# A minibinder meets a Sphingobacterium NTF2-family protein

Our target was a nuclear transport factor 2 (NTF2) family protein from Sphingobacterium: MRTTLKTIAAALIMVTSLSSFASEKANPLKDVKSDMVIGSYVDAVTVGSIDLNKFLFADDFQYSNVNNNDRVGKKEYIKFLKANKGNKYDCKSSYEVLSQDGKVCVAKATMAFDNFTRVDYITLNQGKDGWKVSKVETTYP

We started from this 67-residue minibinder: MNINPYVVKKGDKFYAPVFYNKRVRGIQITVDGEELYYDNLPEILKEPEVKKELEKKLKEKIKELLQ

Predicted structure:
Amino acid sequence: MRTTLKTIAAALIMVTSLSSFASEKANPLKDVKSDMVIGSYVDAVTVGSIDLNKFLFADDFQYSNVNNNDRVGKKEYIKFLKANKGNKYDCKSSYEVLSQDGKVCVAKATMAFDNFTRVDYITLNQGKDGWKVSKVETTYP
Amino acid sequence: MNINPYVVKKGDKFYAPVFYNKRVRGIQITVDGEELYYDNLPEILKEPEVKKELEKKLKEKIKELLQ
Repeated sequence: MRTTLKTIAAALIMVTSLSSFASEKANPLKDVKSDMVIGSYVDAVTVGSIDLNKFLFADDFQYSNVNNNDRVGKKEYIKFLKANKGNKYDCKSSYEVLSQDGKVCVAKATMAFDNFTRVDYITLNQGKDGWKVSKVETTYP
Repeated sequence: MNINPYVVKKGDKFYAPVFYNKRVRGIQITVDGEELYYDNLPEILKEPEVKKELEKKLKEKIKELLQ
């Protein structure tokens, strides 16, 4: 209880301070590691947590579903996620980093439903504004 | 009502995450002629008016995928 309470207070103060100094445009993901950005992406999809969506994706982001030949850019994919705000996936989800080489990271997210599995291959690039998702390729193996 | 299946063709079967009522439920569909068959259709999707709308959208999406 003691450690948890102190940790929460410190995190809240830090976030509040950054918002006060950086105004409306502060990126809460700027200094987090690629693993945390991957987790935020998986939450955006599987829990419908849309608050970070404007910071998650690179400007040149592309989504594809290989099975359907569906291809959309950043604007359309964010709109899709927003339309599904609060829809929680009835799946068991996990992810793993497949490779990280300098400023490029590739991860595999697995969303296992009872009858089938969705797999997202996620490419992230690190730029001046932190790690961002630049490509997602969905397959249903 | 607001029910949205995202249909994916996989071999002889179709998979669909179904976006409905704050959850996304997975279903598997087999097509035989004009009939749809399901493996373990969730109870909330069995409600007559829900199932009617779901099947309408499923048939539209499946037809698009088979073109």

Let me walk you around the site. The target offered Asn65, Asn67, Asn68 and Asp70 to the binder's first strand. Its aromatic Phe80, Tyr89, Phe116 and Tyr140 met the second strand, and the backbone of its loop residues Lys88 and Asp90 paired with the third.

Every structure and every effect on binding here was computed, and none was measured. Each candidate was made from the best design so far and compared with it, and a mutation stayed only if it improved the prediction.

## The margins of the interface

We began with D39K, on the binder's fourth strand, and computed binding went down. Both aspartate and lysine only grazed the target's Asn115, so the contacts did not explain the cost of reversing this charge.

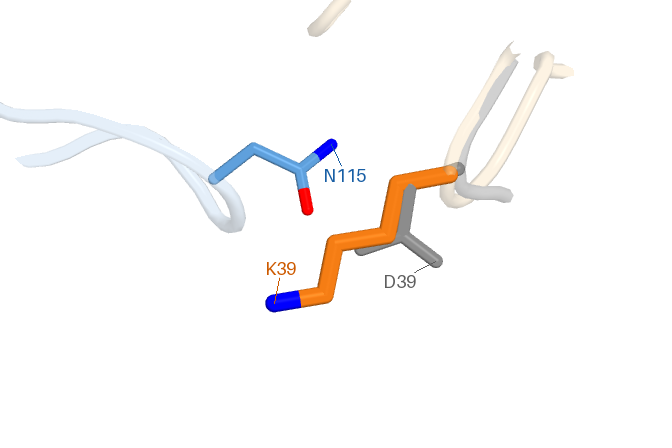
D39K is shown by target Asn115, with the old side chain gray, the new one orange and the target blue. Each close-up shows one of several predicted models, with close polar atoms joined by dashes; the text goes by what most predictions agree on, which may be fewer bonds.

K9R, on the first strand, left the prediction about level. Arginine kept the positive charge and, like lysine, made only glancing contact with target Asn67 and Asn68.

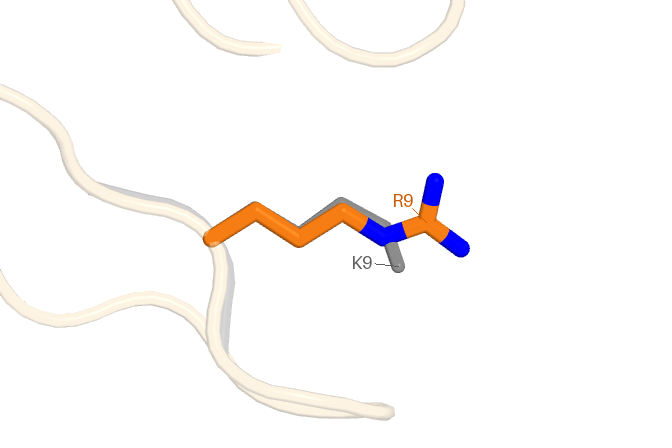
This is K9R, with no target residue near enough to draw.

## The third strand and the loop before it

K22L came out far behind in the prediction. The binder's loop residue Lys22 had hydrogen-bonded through its backbone to target Asn87 and to the backbone of Lys88. With leucine, the binder could not be placed reliably. Leucine has the same backbone groups, so perhaps a more hydrophobic side chain disfavored the loop shape that presented them.

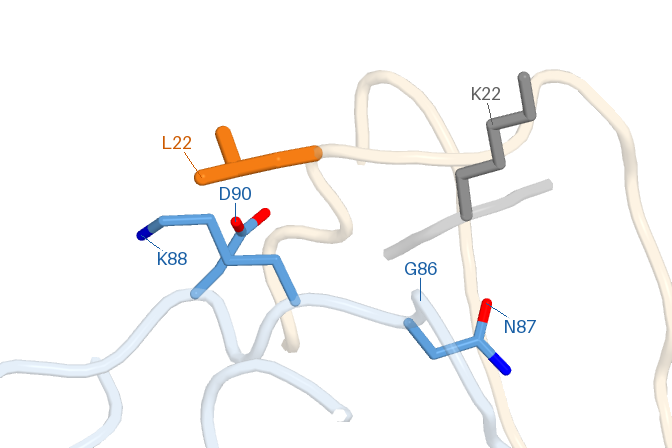
K22L is laid onto the earlier design's pose, beside target Gly86, Asn87, Lys88 and Asp90.

Next door, on the third strand, R23Y was predicted to destabilize the complex severely. Arginine had formed a salt bridge with target Asp90, and the tyrosine candidate had no dependable binding mode. The long, rigid phenol may have been a poor partner for that carboxylate.

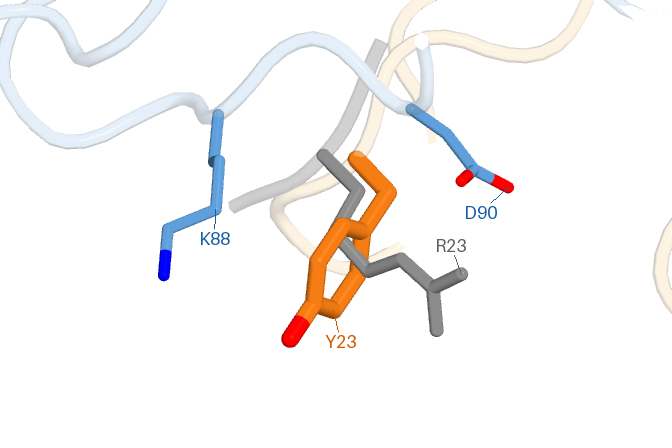
R23Y appears with target Lys88 and Asp90.

With G26K, farther along the strand, computed binding fell steeply. Glycine had just brushed target Phe113 and Phe116, and lysine left the binder's placement uncertain. I would infer that there was little room for a side chain beside those rings.

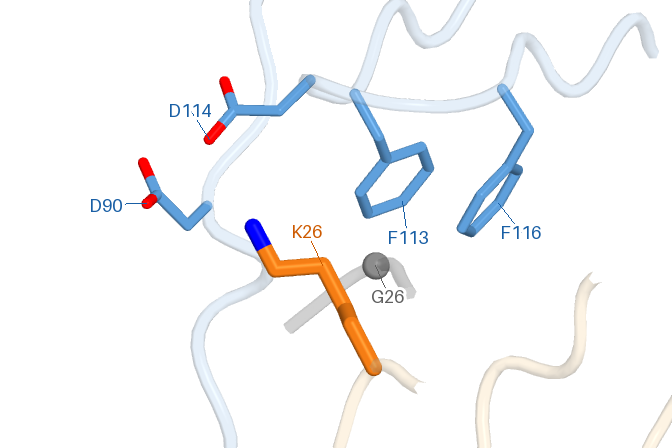
G26K is drawn among target Asp90, Phe113, Asp114 and Phe116.

## The first strand and the helix

The K10N candidate was expected to be a stronger binder, and it became the best design so far. On the first strand, lysine had hydrogen-bonded to the backbone of target Tyr140 and rested against Pro141. Asparagine hydrogen-bonded to the backbone of both.

Nearby, binder Lys9 gained backbone hydrogen bonds to target Asn67 and Asn68, while binder Tyr6 and Gln28 lost their packing against target Asn65 and Asn115, respectively. The short amide may have let this end of the strand settle more snugly.

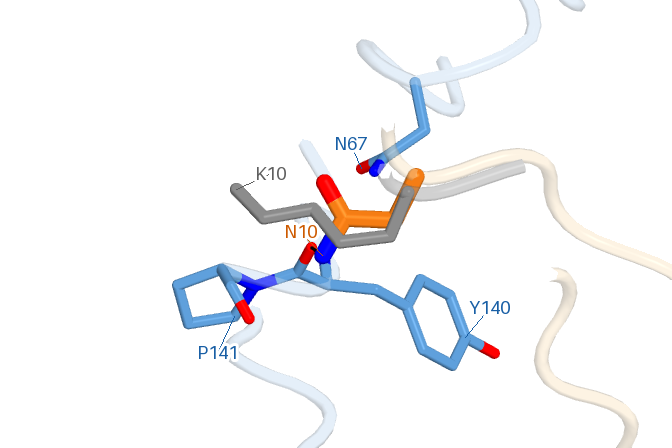
K10N is shown with target Asn67, Tyr140 and Pro141.

With Asn10 now in the binder, K61E made no appreciable difference to computed binding. Neither side chain at this helix position kept up any contact with the target. Elsewhere, binder Asp39 gained a backbone hydrogen bond to target Asn115, and binder Pro17 lost its packing with target Tyr140.

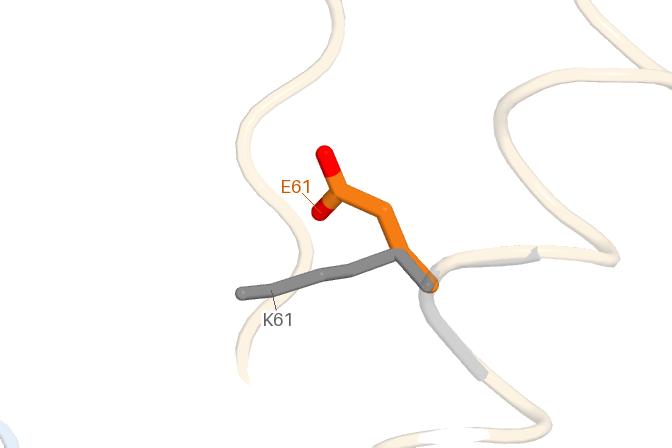
K61E appears alone, with no target residue within drawing range.

## The second strand and the aromatic patch

P17Y was expected to hurt binding. Proline had lain against target Phe116 and Tyr140. Tyrosine kept both contacts, reached Tyr89 and Phe113, and hydrogen-bonded to Tyr140. Binder Asn10 and Asp39 also picked up contacts.

But binder Asn10 lost its bond to target Pro141, binder Phe19 its packing with target Tyr89, and binder Lys22 its bond to target Asn87. One reading is that the large ring made room for itself at the expense of the surrounding fit.

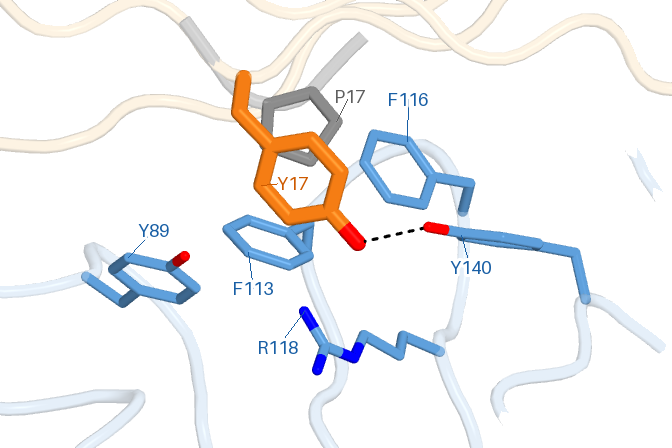
P17Y is drawn with target Tyr89, Phe113, Phe116, Arg118 and Tyr140.

On the same strand, Y15R came out behind in the prediction. Tyrosine had nestled against target Phe116 and Tyr140. Arginine kept only the Phe116 packing and bonded to the backbone of target Pro141, while binder Asn10 lost its own bond there. That exchange apparently did not make up for removing a ring from between aromatic neighbors.

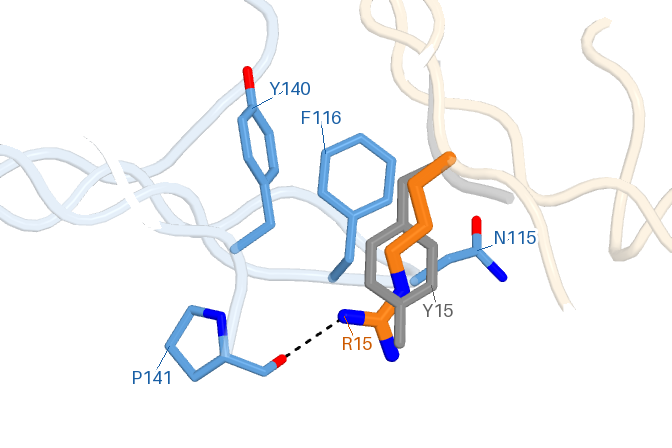
Y15R appears beside target Asn115, Phe116, Tyr140 and Pro141.

Computed binding held roughly steady with F19Y. Either ring sat against target Phe80, Asn84, Asn87 and Tyr89, and the new hydroxyl added a hydrogen bond to Tyr89. A hydroxyl gives up water to make such a bond, which may have canceled the gain.

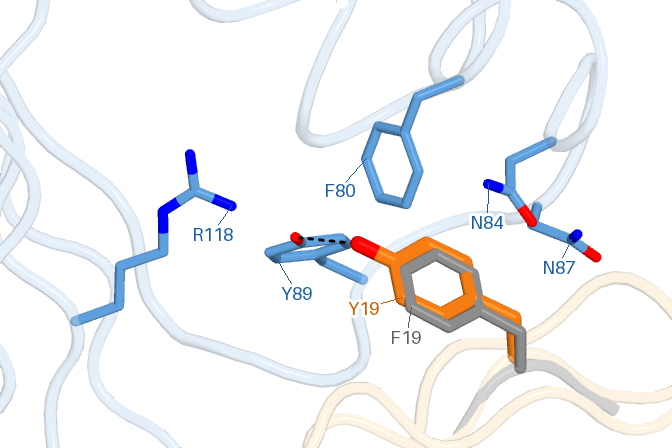
F19Y is shown among target Phe80, Asn84, Asn87, Tyr89 and Arg118.

## Along the target's Asn87 to Asp90 loop

R23H came out about even in the prediction, so arginine stayed. Histidine replaced the salt bridge to target Asp90 with a hydrogen bond and packing, and added a backbone hydrogen bond to target Asn87. A formal charge therefore seemed dispensable if the side chain still fitted Asp90, as histidine did and tyrosine apparently had not.

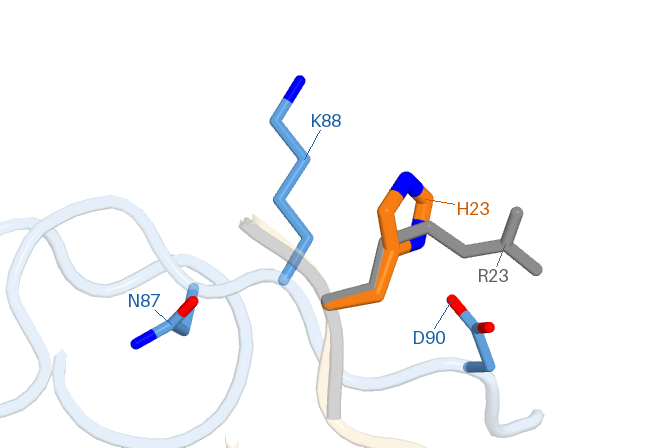
R23H is drawn with target Asn87, Lys88 and Asp90.

The V24Q candidate was expected to be a far weaker binder. Valine had tucked against target Asn87, Lys88 and Tyr89 while pairing with the backbone of Lys88 and Asp90. Glutamine yielded no convincing arrangement of the complex. Valine is compact and favors strands, so a longer, polar replacement plausibly disturbed both packing and pairing.

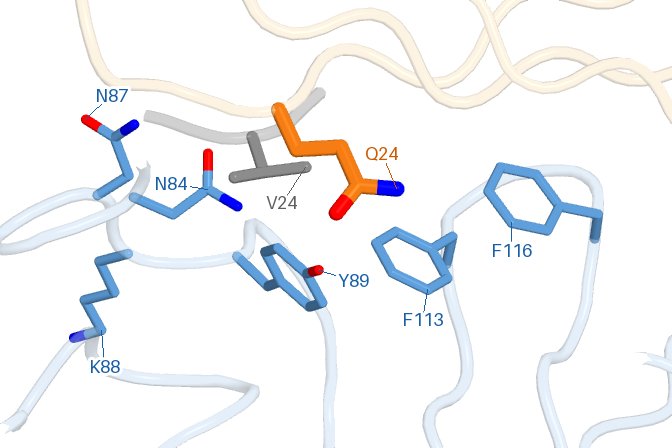
V24Q appears among target Asn84, Asn87, Lys88, Tyr89, Phe113 and Phe116.

R25K lowered computed binding. Arginine had only skimmed target Asp90 and Phe113, whereas lysine formed a salt bridge with Asp90. Meanwhile, binder Lys22 lost its backbone hydrogen bond to target Asn87, so the new bridge may have pulled the neighboring loop out of line.

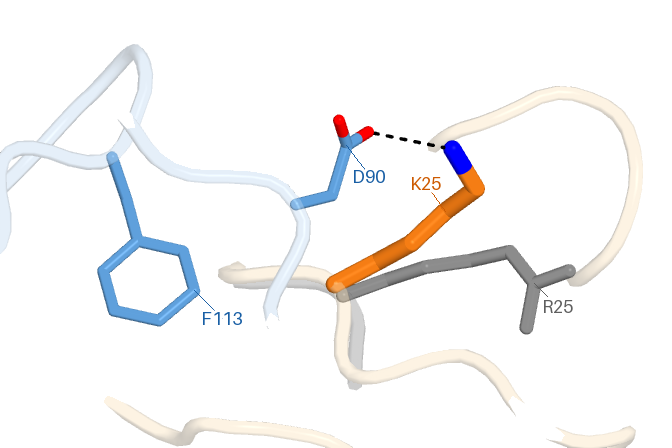
R25K is shown beside target Asp90 and Phe113.

Back in that binder loop, K22Y was expected to hurt binding greatly. The backbone bonds to target Asn87 and Lys88 survived. Binder Gln28 regained packing with target Asn115, and binder Asn10 lost its bond to target Pro141. Those shifts hardly explained so large a drop, although leucine and tyrosine together suggested a preference for flexible, charged lysine.

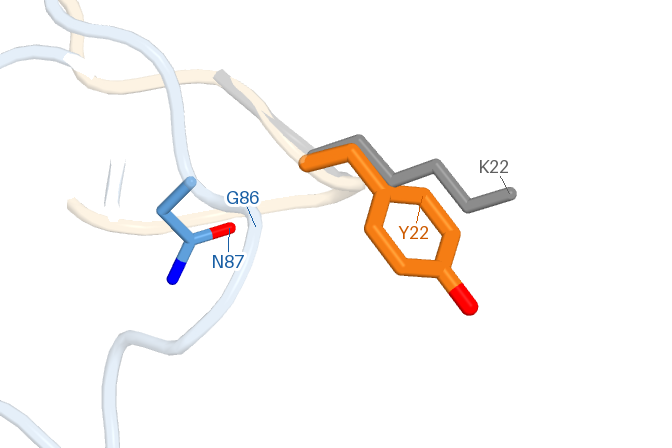
K22Y is drawn with target Gly86 and Asn87.

G26F landed far behind in the prediction. Glycine had lain at the edge of contact with target Phe113, Asn115 and Phe116, and with phenylalanine no trustworthy placement emerged. Charged and aromatic replacements had now fared alike, pointing to size as the likely problem.

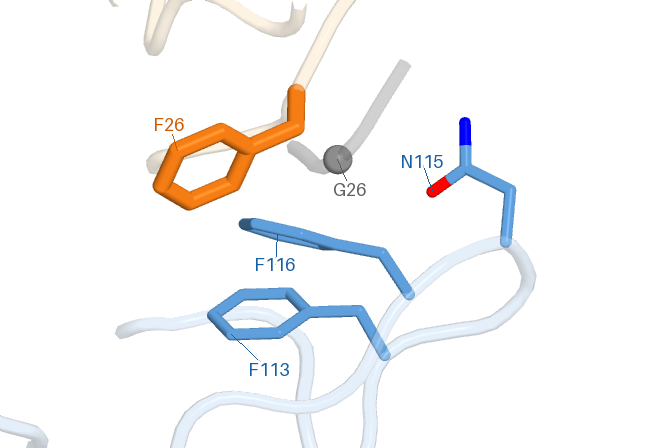
G26F appears with target Phe113, Asn115 and Phe116.

## Around the target's Asn65 and Asn68

L65R, on the binder's helix, was predicted to destabilize the complex. Arginine kept leucine's packing against target Asn68 and added a salt bridge to Asp70, while binder Tyr6 and Gln28 also gained contacts. However, binder Lys9 lost its backbone hydrogen bonds to target Asn67 and Asn68, which may have mattered more.

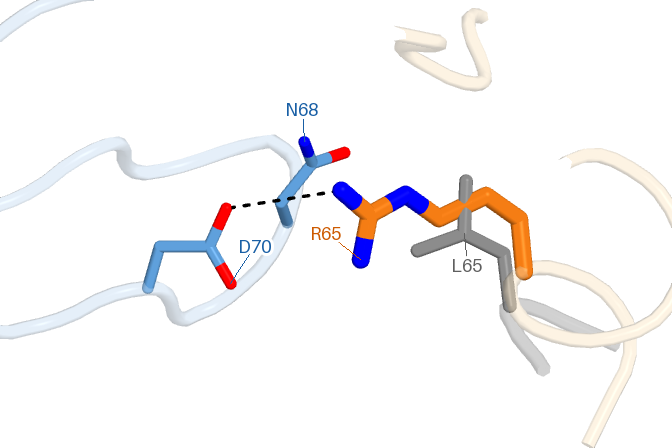
L65R is shown with target Asn68 and Asp70.

Computed binding also went down with Y6F, on the first strand. Tyrosine had hydrogen-bonded to target Asn65, while phenylalanine scarcely reached Asn65 and Tyr140. The hydroxyl seemed to be what tied this ring to the polar surface.

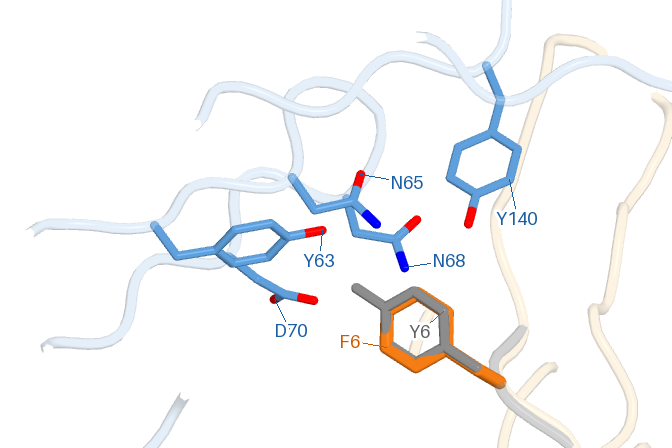
Y6F is drawn among target Tyr63, Asn65, Asn68, Asp70 and Tyr140.

## Between the target's Tyr89 and Tyr140

P17E was predicted to stabilize the complex, and it was kept. Where proline had leaned on target Phe116 and Tyr140, glutamate hydrogen-bonded to Tyr89 and Tyr140, packed against Tyr89 and Phe113, and formed a salt bridge with Arg118.

Binder Tyr6 gained hydrogen bonds to target Tyr63 and Asn68, and binder Val8 gained packing with that asparagine. Binder Lys9 and Asn10 lost their bonds to target Asn68 and Pro141, respectively. I would infer that the target's hydroxyls and positive charge suited a slim carboxylate better than proline or a bulky, neutral tyrosine.

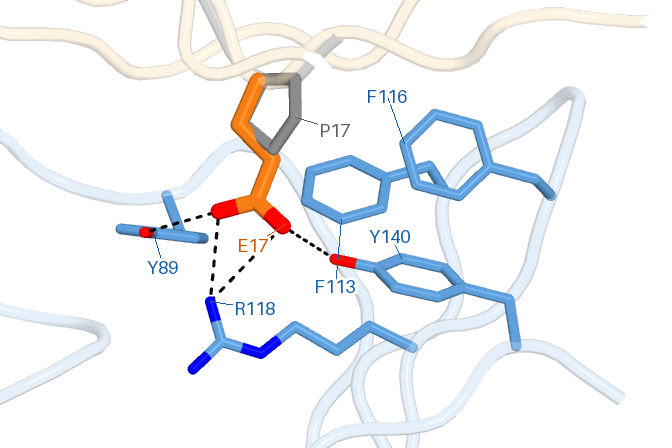
P17E appears with target Tyr89, Phe113, Phe116, Arg118 and Tyr140.

## The whole interface

The best design overall carried K10N+P17E and was expected to be a far stronger binder than the start: MNINPYVVKNGDKFYAEVFYNKRVRGIQITVDGEELYYDNLPEILKEPEVKKELEKKLKEKIKELLQ

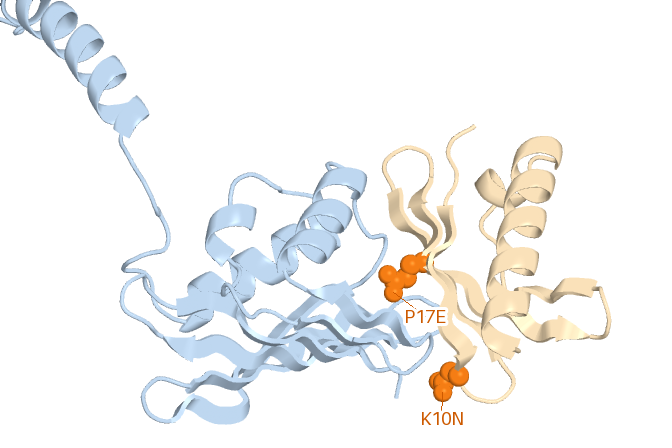
The final complex is shown with the target pale blue, the binder pale orange and the side chains changed by K10N+P17E as orange spheres.

So what did this target want? The predictions favored glutamate at binder position 17, facing target Tyr89, Arg118 and Tyr140, and a short amide at position 10, facing target backbone. They favored keeping the binder's Tyr6 hydroxyl and its aromatic rings at 15 and 19. Along the paired backbone, they favored lysine at 22, arginine or histidine at 23 to engage target Asp90, compact valine at 24 and glycine at 26.

The predictions argued most strongly against bulk at binder position 26, glutamine at 24, tyrosine at 23, and leucine or tyrosine at 22. They also disfavored tyrosine at 17 and lysine at 39. And they cautioned against trusting a new salt bridge on sight: those from positions 25 and 65 came with lost backbone hydrogen bonds and weaker computed binding.